User: A phenylalanine on one helix of my target, a ferritin-like diiron domain-containing protein, is ringed by aromatic side chains from a nanobody.

The target: MKDLKGTKTEKNLMEAFAGESQARNKYTYFASKAKKEGYEQIASIFLETAENEKEHAKLHFKKLEGIGNTIDNLKAAAAGENFEWTEMYPRMAKDAREEGFEEIAKMFEGIAEIEKGHEARYQKLLKI

The starting nanobody, numbered sequentially: EVQLVESGGGLVQAGGSLRLSCVASGISIFMSFLAWYRQPPGNERDWVATIHMINIYYADSVKGRFTVSRDNAKNTLYLQMNSLEPEDTATYYCWDYRNRIWGQGTLVTVSS

Predicted complex (target, then binder):
């Protein structure tokens, strides 16, 4: 296994990780709906499939060397939370408000505040 | 030790183009969470763009004019700046979210 840097395989692994991660989440929401409608077996199939997609995503992420030791992972998590609350969600909220989607703008702002708390928690853990 | 070194700044006429580089050492940009920021004279640092995995995000003020890319083999992050305007005059910095390290910056001056 050689260096993935700059290869099509690197890019394909990143895309696959993103797609499998999204599918996994969507299937858990589909399962919740199926259960509410009384389709317990269909709900179970969605959950089973979601678990498979989670495992597929993990395989891709491991090939990308995305999982380090716990300190590395805390730094990665804190970095993601910092970007989301400082830049991403505030910009998205601004755009939503300018376009007249006030409820969505408030949702983005609320999520940003939660992510700020998440970063603070991860930074605190890095000091232990 | 993690270090980020920006280069490629200079004087350019309005409407022109310039490509900035940020060479990383002590980290691999393979899975890096990196950004470009800029600090206009007398102002605070403004976010320009962020790259993480396949995702690239841009500030509204630069969308369509600036492009972020990376060359993993050279461990380098790029900012291609097109259609430059005087308002783009600033010192440009790269930022590593994970290690919380700034580069020293490279000055871009856009004259009218």
């Amino acid at each position: 296994m050689k260096d993935l840097k700059g290869t099509k395989t690197e890019k394909n692994l990143m895309e696959a990780f993103a797609g499998e991660s999204q599918a996994r989440n969507k299937y858990t929401y589909f399962a919740s709906k199926a259960k509410k409608e009384g389709y317990e077996q269909i709900a179970s199939i969605f959950l089973e499939t979601a678990e498979n997609e989670k495992e597929h995503a993990k395989l891709h992420f491991k090939k990308l060397e995305g999982i380090g030791n716990t300190i590395d992972n805390l730094k990665a998590a804190a970095a993601g939370e910092n970007f989301e609350w400082t830049e991403m969600y505030p910009r998205m909220a601004k755009d939503a408000r300018e376009e007249g989607f006030e409820e969505i703008a408030k949702m983005f702002e609320g999520i940003a505040e939660i992510e700020k708390g998440h970063e603070a928690r991860y930074q605190k853990l890095l000091k232990i | 030790e993690v270090q980020l070194v920006e280069s490629g700044g200079g004087l350019v006429q309005a409407g022109g183009s310039l490509r900035l580089s940020c060479v990383a050492s002590g980290i691999s940009i393979f899975m890096s969470f990196l950004a470009w920021y800029r600090q206009p004279p007398g102002n605070e640092r403004d976010w320009v763009a962020t790259i993480h995995m396949i995702n690239i995000y841009y500030a509204d003020s630069v969308k369509g004019r600036f492009t972020v890319s990376r060359d993993n083999a050279k461990n380098t992050l790029y900012l291609q700046m097109n259609s430059l305007e005087p308002e783009d005059t600033a010192t440009y910095y790269c930022w590593d979210y994970r290690n919380r390290i700034w580069g020293q910056g490279t000055l871009v001056t856009v004259s009218s």

Advisor: That is target Phe83, met by binder Phe33, Trp47, Tyr57 and Tyr97, along with Thr50. All structures and outcomes here are computed by modelling the interface, and none is measured.

User: What do binder swaps Phe33 to Val and Tyr57 to Asn together do to affinity?

Advisor: They lower predicted affinity sharply. Phe33 in CDR1 covers target Ala79, Gly80 and Phe83, while Tyr57 in CDR2 meets Phe83 and Met88. Without these rings no reliable complex emerges, though the blame cannot be divided.

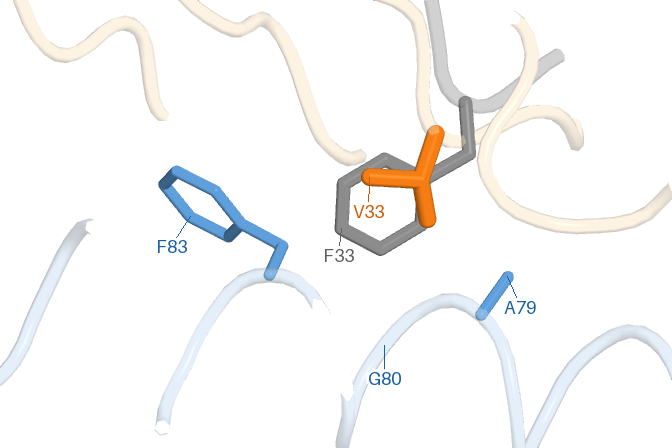
Phe33 to Val by target Ala79, Gly80 and Phe83, with the old side chain gray, the new orange and the target blue. Here and below, any dashes link polar atoms that lie close in one sampled model; a bond that most other predictions lack is treated as absent in the text.

User: Does Met53 to Val make the binder stick better?

Advisor: No, predicted binding is far worse. This CDR2 methionine rests against target Met14, and with valine the model finds no convincing placement. A short, branched side chain may lack the reach.

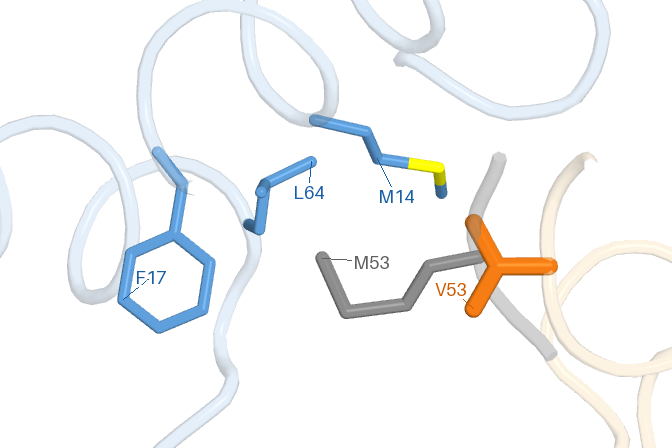
Met53 to Val near target Met14, Phe17 and Leu64.

User: Where does Thr50 to Ser plus Arg98 to Phe stand?

Advisor: Far behind the incumbent, still the starting design, in the predictions. Thr50 in CDR2 touches target Phe83, and Arg98 in CDR3 touches Lys75. The variant's docking is uncertain, and either swap could be responsible.

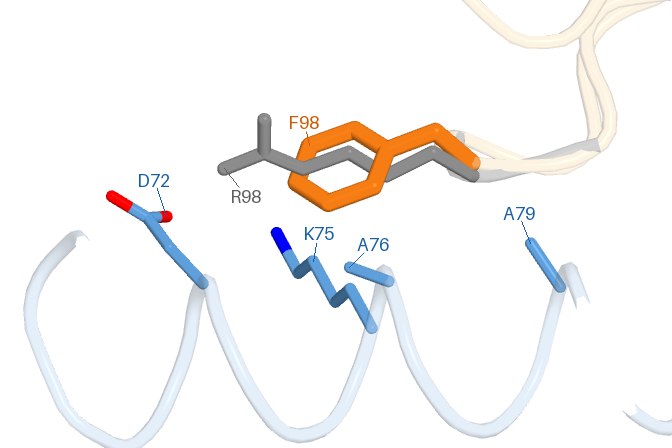
Arg98 to Phe near target Asp72, Lys75, Ala76 and Ala79.

User: Would Tyr97 to Asp lose grip?

Advisor: Yes, its modelled grip loosens greatly, leaving no dependable arrangement. The CDR3 tyrosine lies against target Ala79 and Phe83, a nonpolar surface that probably suits a small, charged group poorly.

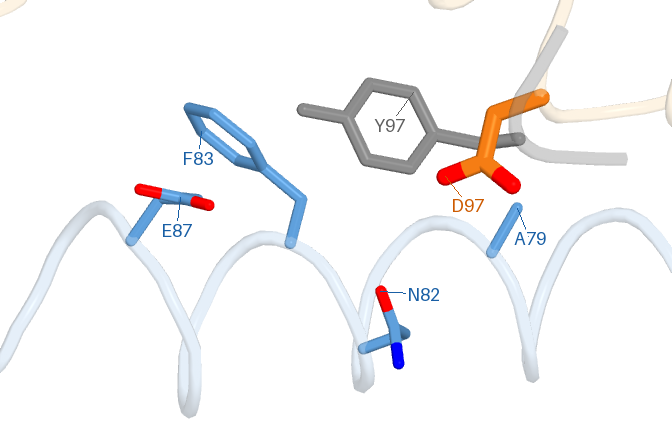
Tyr97 to Asp near target Ala79, Asn82, Phe83 and Glu87.

User: What does Phe30 to Ile do to affinity?

Advisor: It raises predicted affinity, making this the incumbent. In CDR1, phenylalanine touches target Lys5 and Glu10, whereas isoleucine touches Glu10 and Met14, plausibly a better hydrophobic match. Binder Asp60 also gains a salt bridge to target Lys94, and binder Asn72 reaches Glu10.

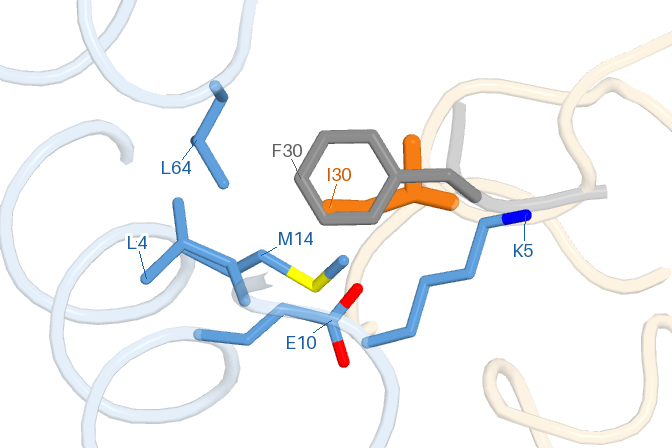
Phe30 to Ile near target Lys5, Glu10 and Met14.

User: Does Ser28 to Trp improve binding?

Advisor: No, predicted binding worsens. The CDR1 serine only grazes target Lys5. Tryptophan spreads over Leu4, Lys5, Glu10, Leu64 and Glu65 and hydrogen-bonds to Glu10, so the contacts do not explain the decline.

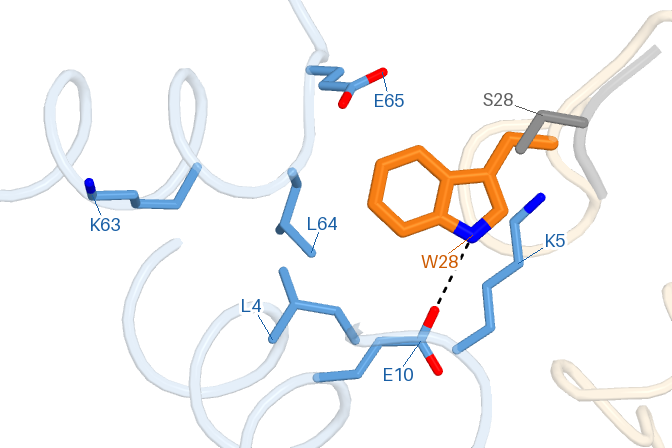
Ser28 to Trp near target Lys5, Glu10, Leu64 and Glu65.

User: Where does Tyr57 to Ser stand?

Advisor: It is predicted to fall far behind, with no trustworthy complex. Serine is presumably too small to cover target Phe83 and Met88 as tyrosine does.

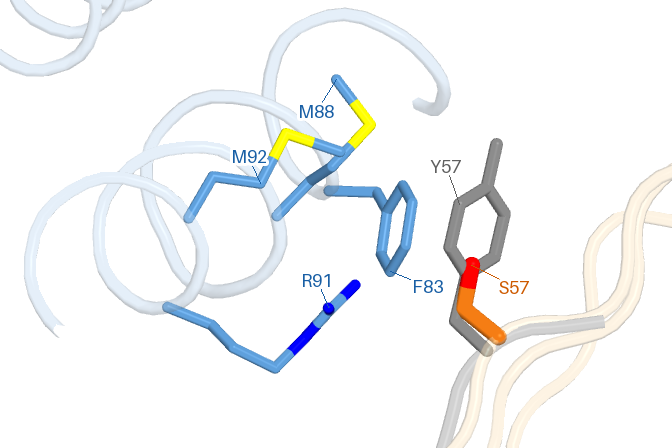
Tyr57 to Ser near target Phe83, Met88, Arg91 and Met92.

User: Would Tyr57 to Ser with Tyr97 to Trp lose grip?

Advisor: Yes, the computed grip is much looser and the placement unresolved. Both tyrosines normally touch target Phe83. Ser57 is already damaging alone, so this trial shows only that Trp97 cannot rescue it.

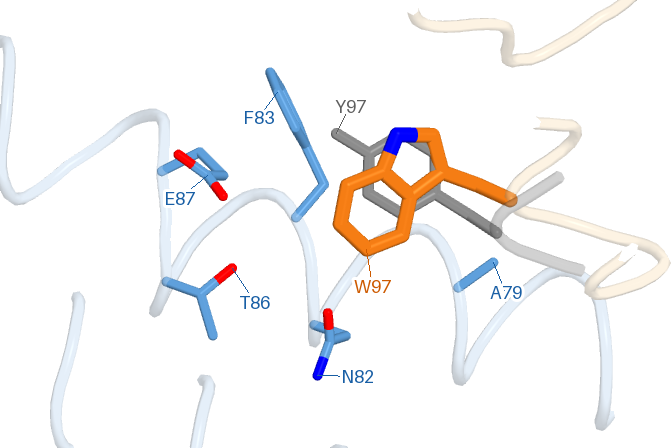
Tyr97 to Trp near target Ala79, Asn82 and Phe83.

User: What do Ser28 to Trp and Arg98 to Thr together do to affinity?

Advisor: They raise predicted affinity greatly, and both join Ile30 in the incumbent. Trp28 lies against target Lys5, Leu64 and Glu65, while position 98 trades Ala76 for Lys75. Binder Ile54 gains Glu15 and Ala18.

Since Trp28 alone does worse, Thr98 makes the difference here, though it is untested by itself. Removing a long, positive side chain near target Lys75 may let the binder settle better.

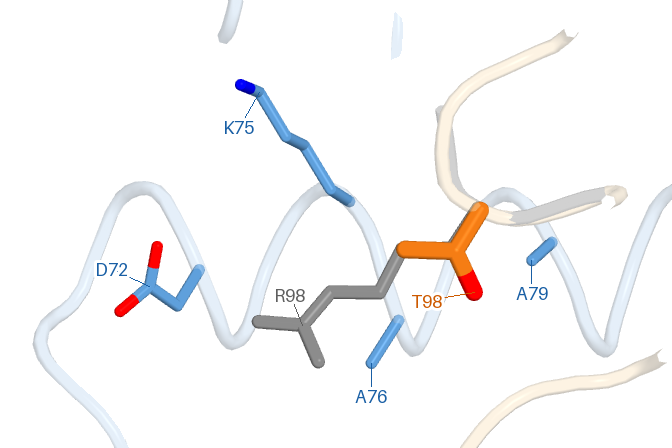
Arg98 to Thr near target Asp72, Lys75, Ala76 and Ala79.

User: Does Tyr97 to Phe make it stick better?

Advisor: No, predicted binding stays roughly where it is, and Tyr97 remains. Phenylalanine keeps target Ala79 and Phe83 and adds Asn82, suggesting that the ring matters more than the hydroxyl.

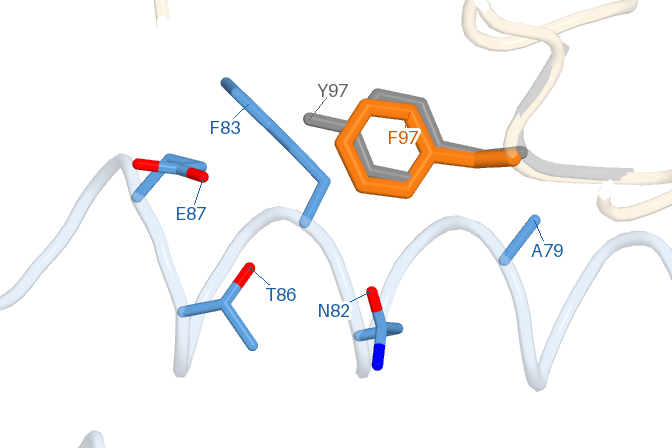
Tyr97 to Phe near target Ala79, Asn82 and Phe83.

User: Where does Thr50 to Ser alone stand?

Advisor: Far behind the incumbent, as modelled. Serine still touches target Phe83, but binder Met31 loses target Gly66. Threonine's methyl may fill a snug space, although the contacts hardly account for so large a drop.

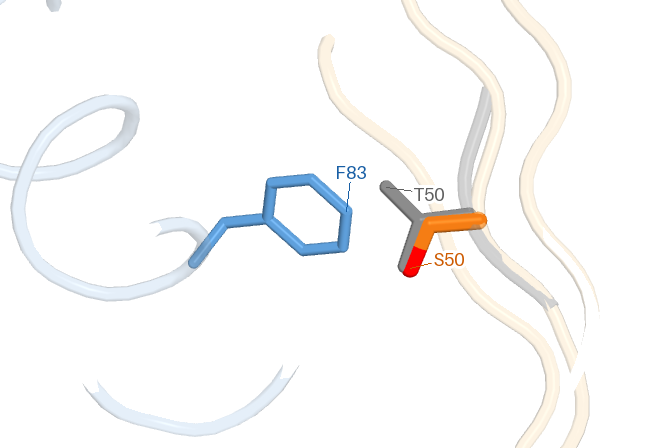
Thr50 to Ser beside target Phe83.

User: Would Phe33 to Leu with Arg100 to Leu lose grip?

Advisor: Yes, the expected grip loosens greatly, with no credible docking. The pair removes the ring over target Ala79, Gly80 and Phe83 and a CDR3 salt bridge to Glu119. This trial cannot separate those losses.

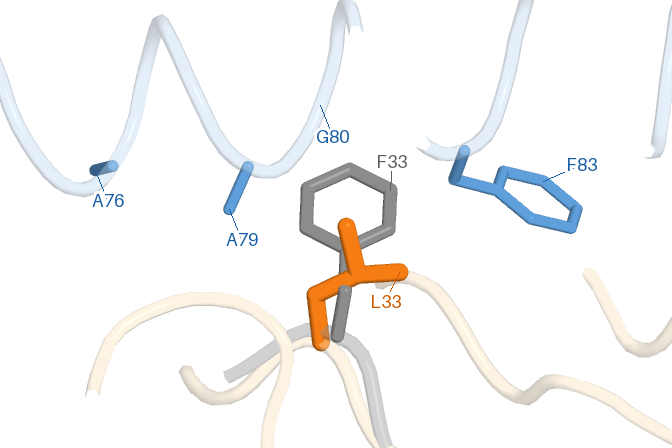
Phe33 to Leu near target Ala76, Ala79, Gly80 and Phe83.

User: What does Phe33 to Leu alone do to affinity?

Advisor: It lowers predicted affinity steeply. Leucine keeps target Ala79 and Phe83 but misses Gly80, and binder Met31 loses target Gly66. Glycine has no side chain, so a flat ring probably lies against the helix there better than a branched group.

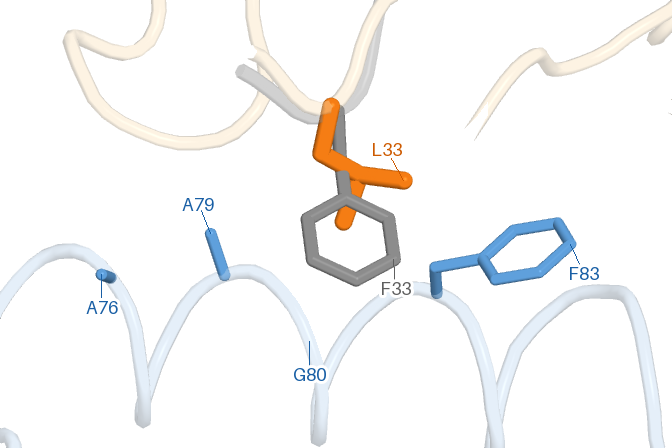
The single swap Phe33 to Leu by target Ala79, Gly80 and Phe83.

User: Does Met31 to Asn improve binding?

Advisor: Yes, predicted binding improves, and Asn31 enters the incumbent. This CDR1 position exchanges packing against target Phe61, Leu64 and Gly66 for a hydrogen bond to Gly66's backbone. Binder Trp28 gains a hydrogen bond to Glu65's backbone and reaches Gly66 and Ile67. The target loop's exposed backbone seems to reward polar partners.

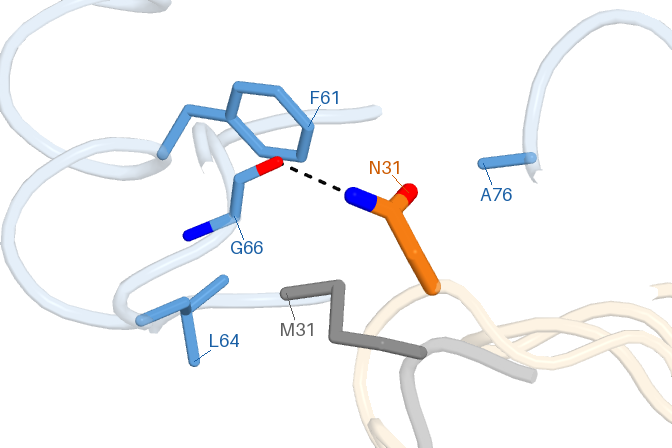
Met31 to Asn near target Phe61, Leu64 and Gly66.

User: Where does Ile29 to Trp plus Arg100 to Gly stand?

Advisor: About level in the predictions, so the incumbent stays. Either residue at CDR1 position 29 merely brushes target Lys5. Gly100 gives up Asn82 and the Glu119 salt bridge, and binder Tyr97 also loses Asn82. The bridge looks dispensable, unless Trp29 somehow compensates.

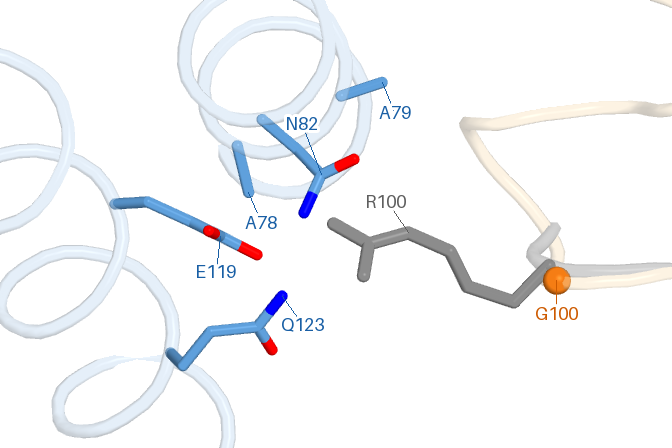
Arg100 to Gly near target Asn82, Glu119 and Gln123.

User: Would Tyr97 to Leu with Arg100 to Ala lose grip?

Advisor: Yes, its modelled grip loosens greatly. Leu97 keeps target Ala79 and Phe83 but loses Asn82, while Ala100 loses Asn82 and Glu119. The tolerance of Gly100 points toward the missing ring at 97, but neither swap is isolated.

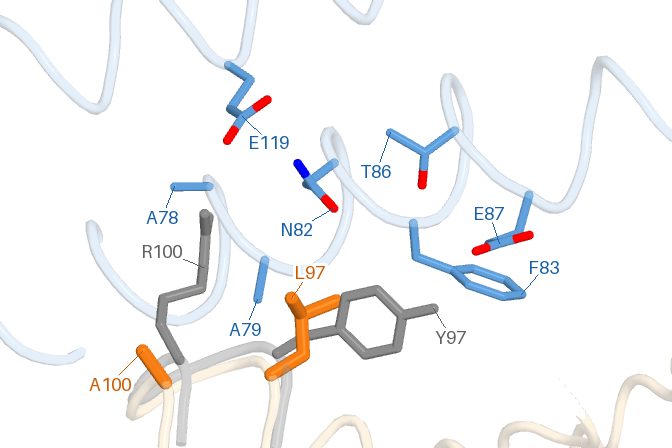
Tyr97 to Leu and Arg100 to Ala near target Ala79, Asn82, Phe83 and Glu119.

User: Which design is best overall?

Advisor: The one carrying Trp28, Ile30, Asn31 and Thr98, whose confidently modelled interface is predicted to bind far better than the start.

Its sequence: EVQLVESGGGLVQAGGSLRLSCVASGIWIINSFLAWYRQPPGNERDWVATIHMINIYYADSVKGRFTVSRDNAKNTLYLQMNSLEPEDTATYYCWDYTNRIWGQGTLVTVSS

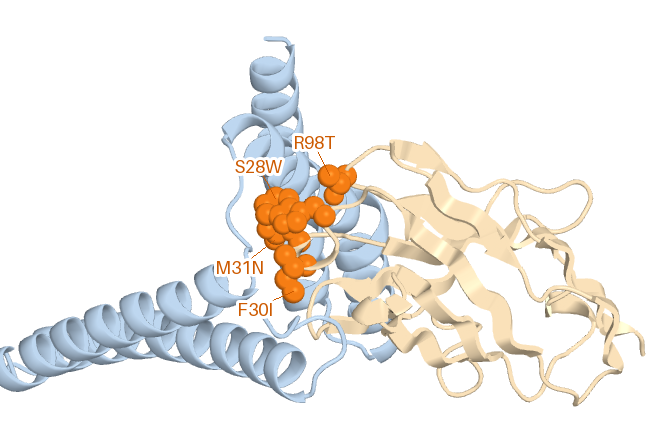
The whole final complex, with the target pale blue, the binder pale orange and the changed side chains as orange spheres.

User: What does this target want from a binder?

Advisor: The predictions favor close hydrophobic packing around target Phe83, with Phe at binder position 33, Thr at 50, Tyr at 57 and Tyr or Phe at 97. Framework Trp47 and Tyr37 engage nearby Glu87, though neither is varied. Target Met14 is well served by binder Ile30 and Met53. The target loop around Gly66 suits hydrogen bonds to its backbone from Asn31 and Trp28, with the tryptophan helping only alongside Thr98.

They disfavor smaller side chains at binder positions 33, 50, 53 and 57 and aspartate at 97, and they give little reason to prize the Arg100 salt bridge.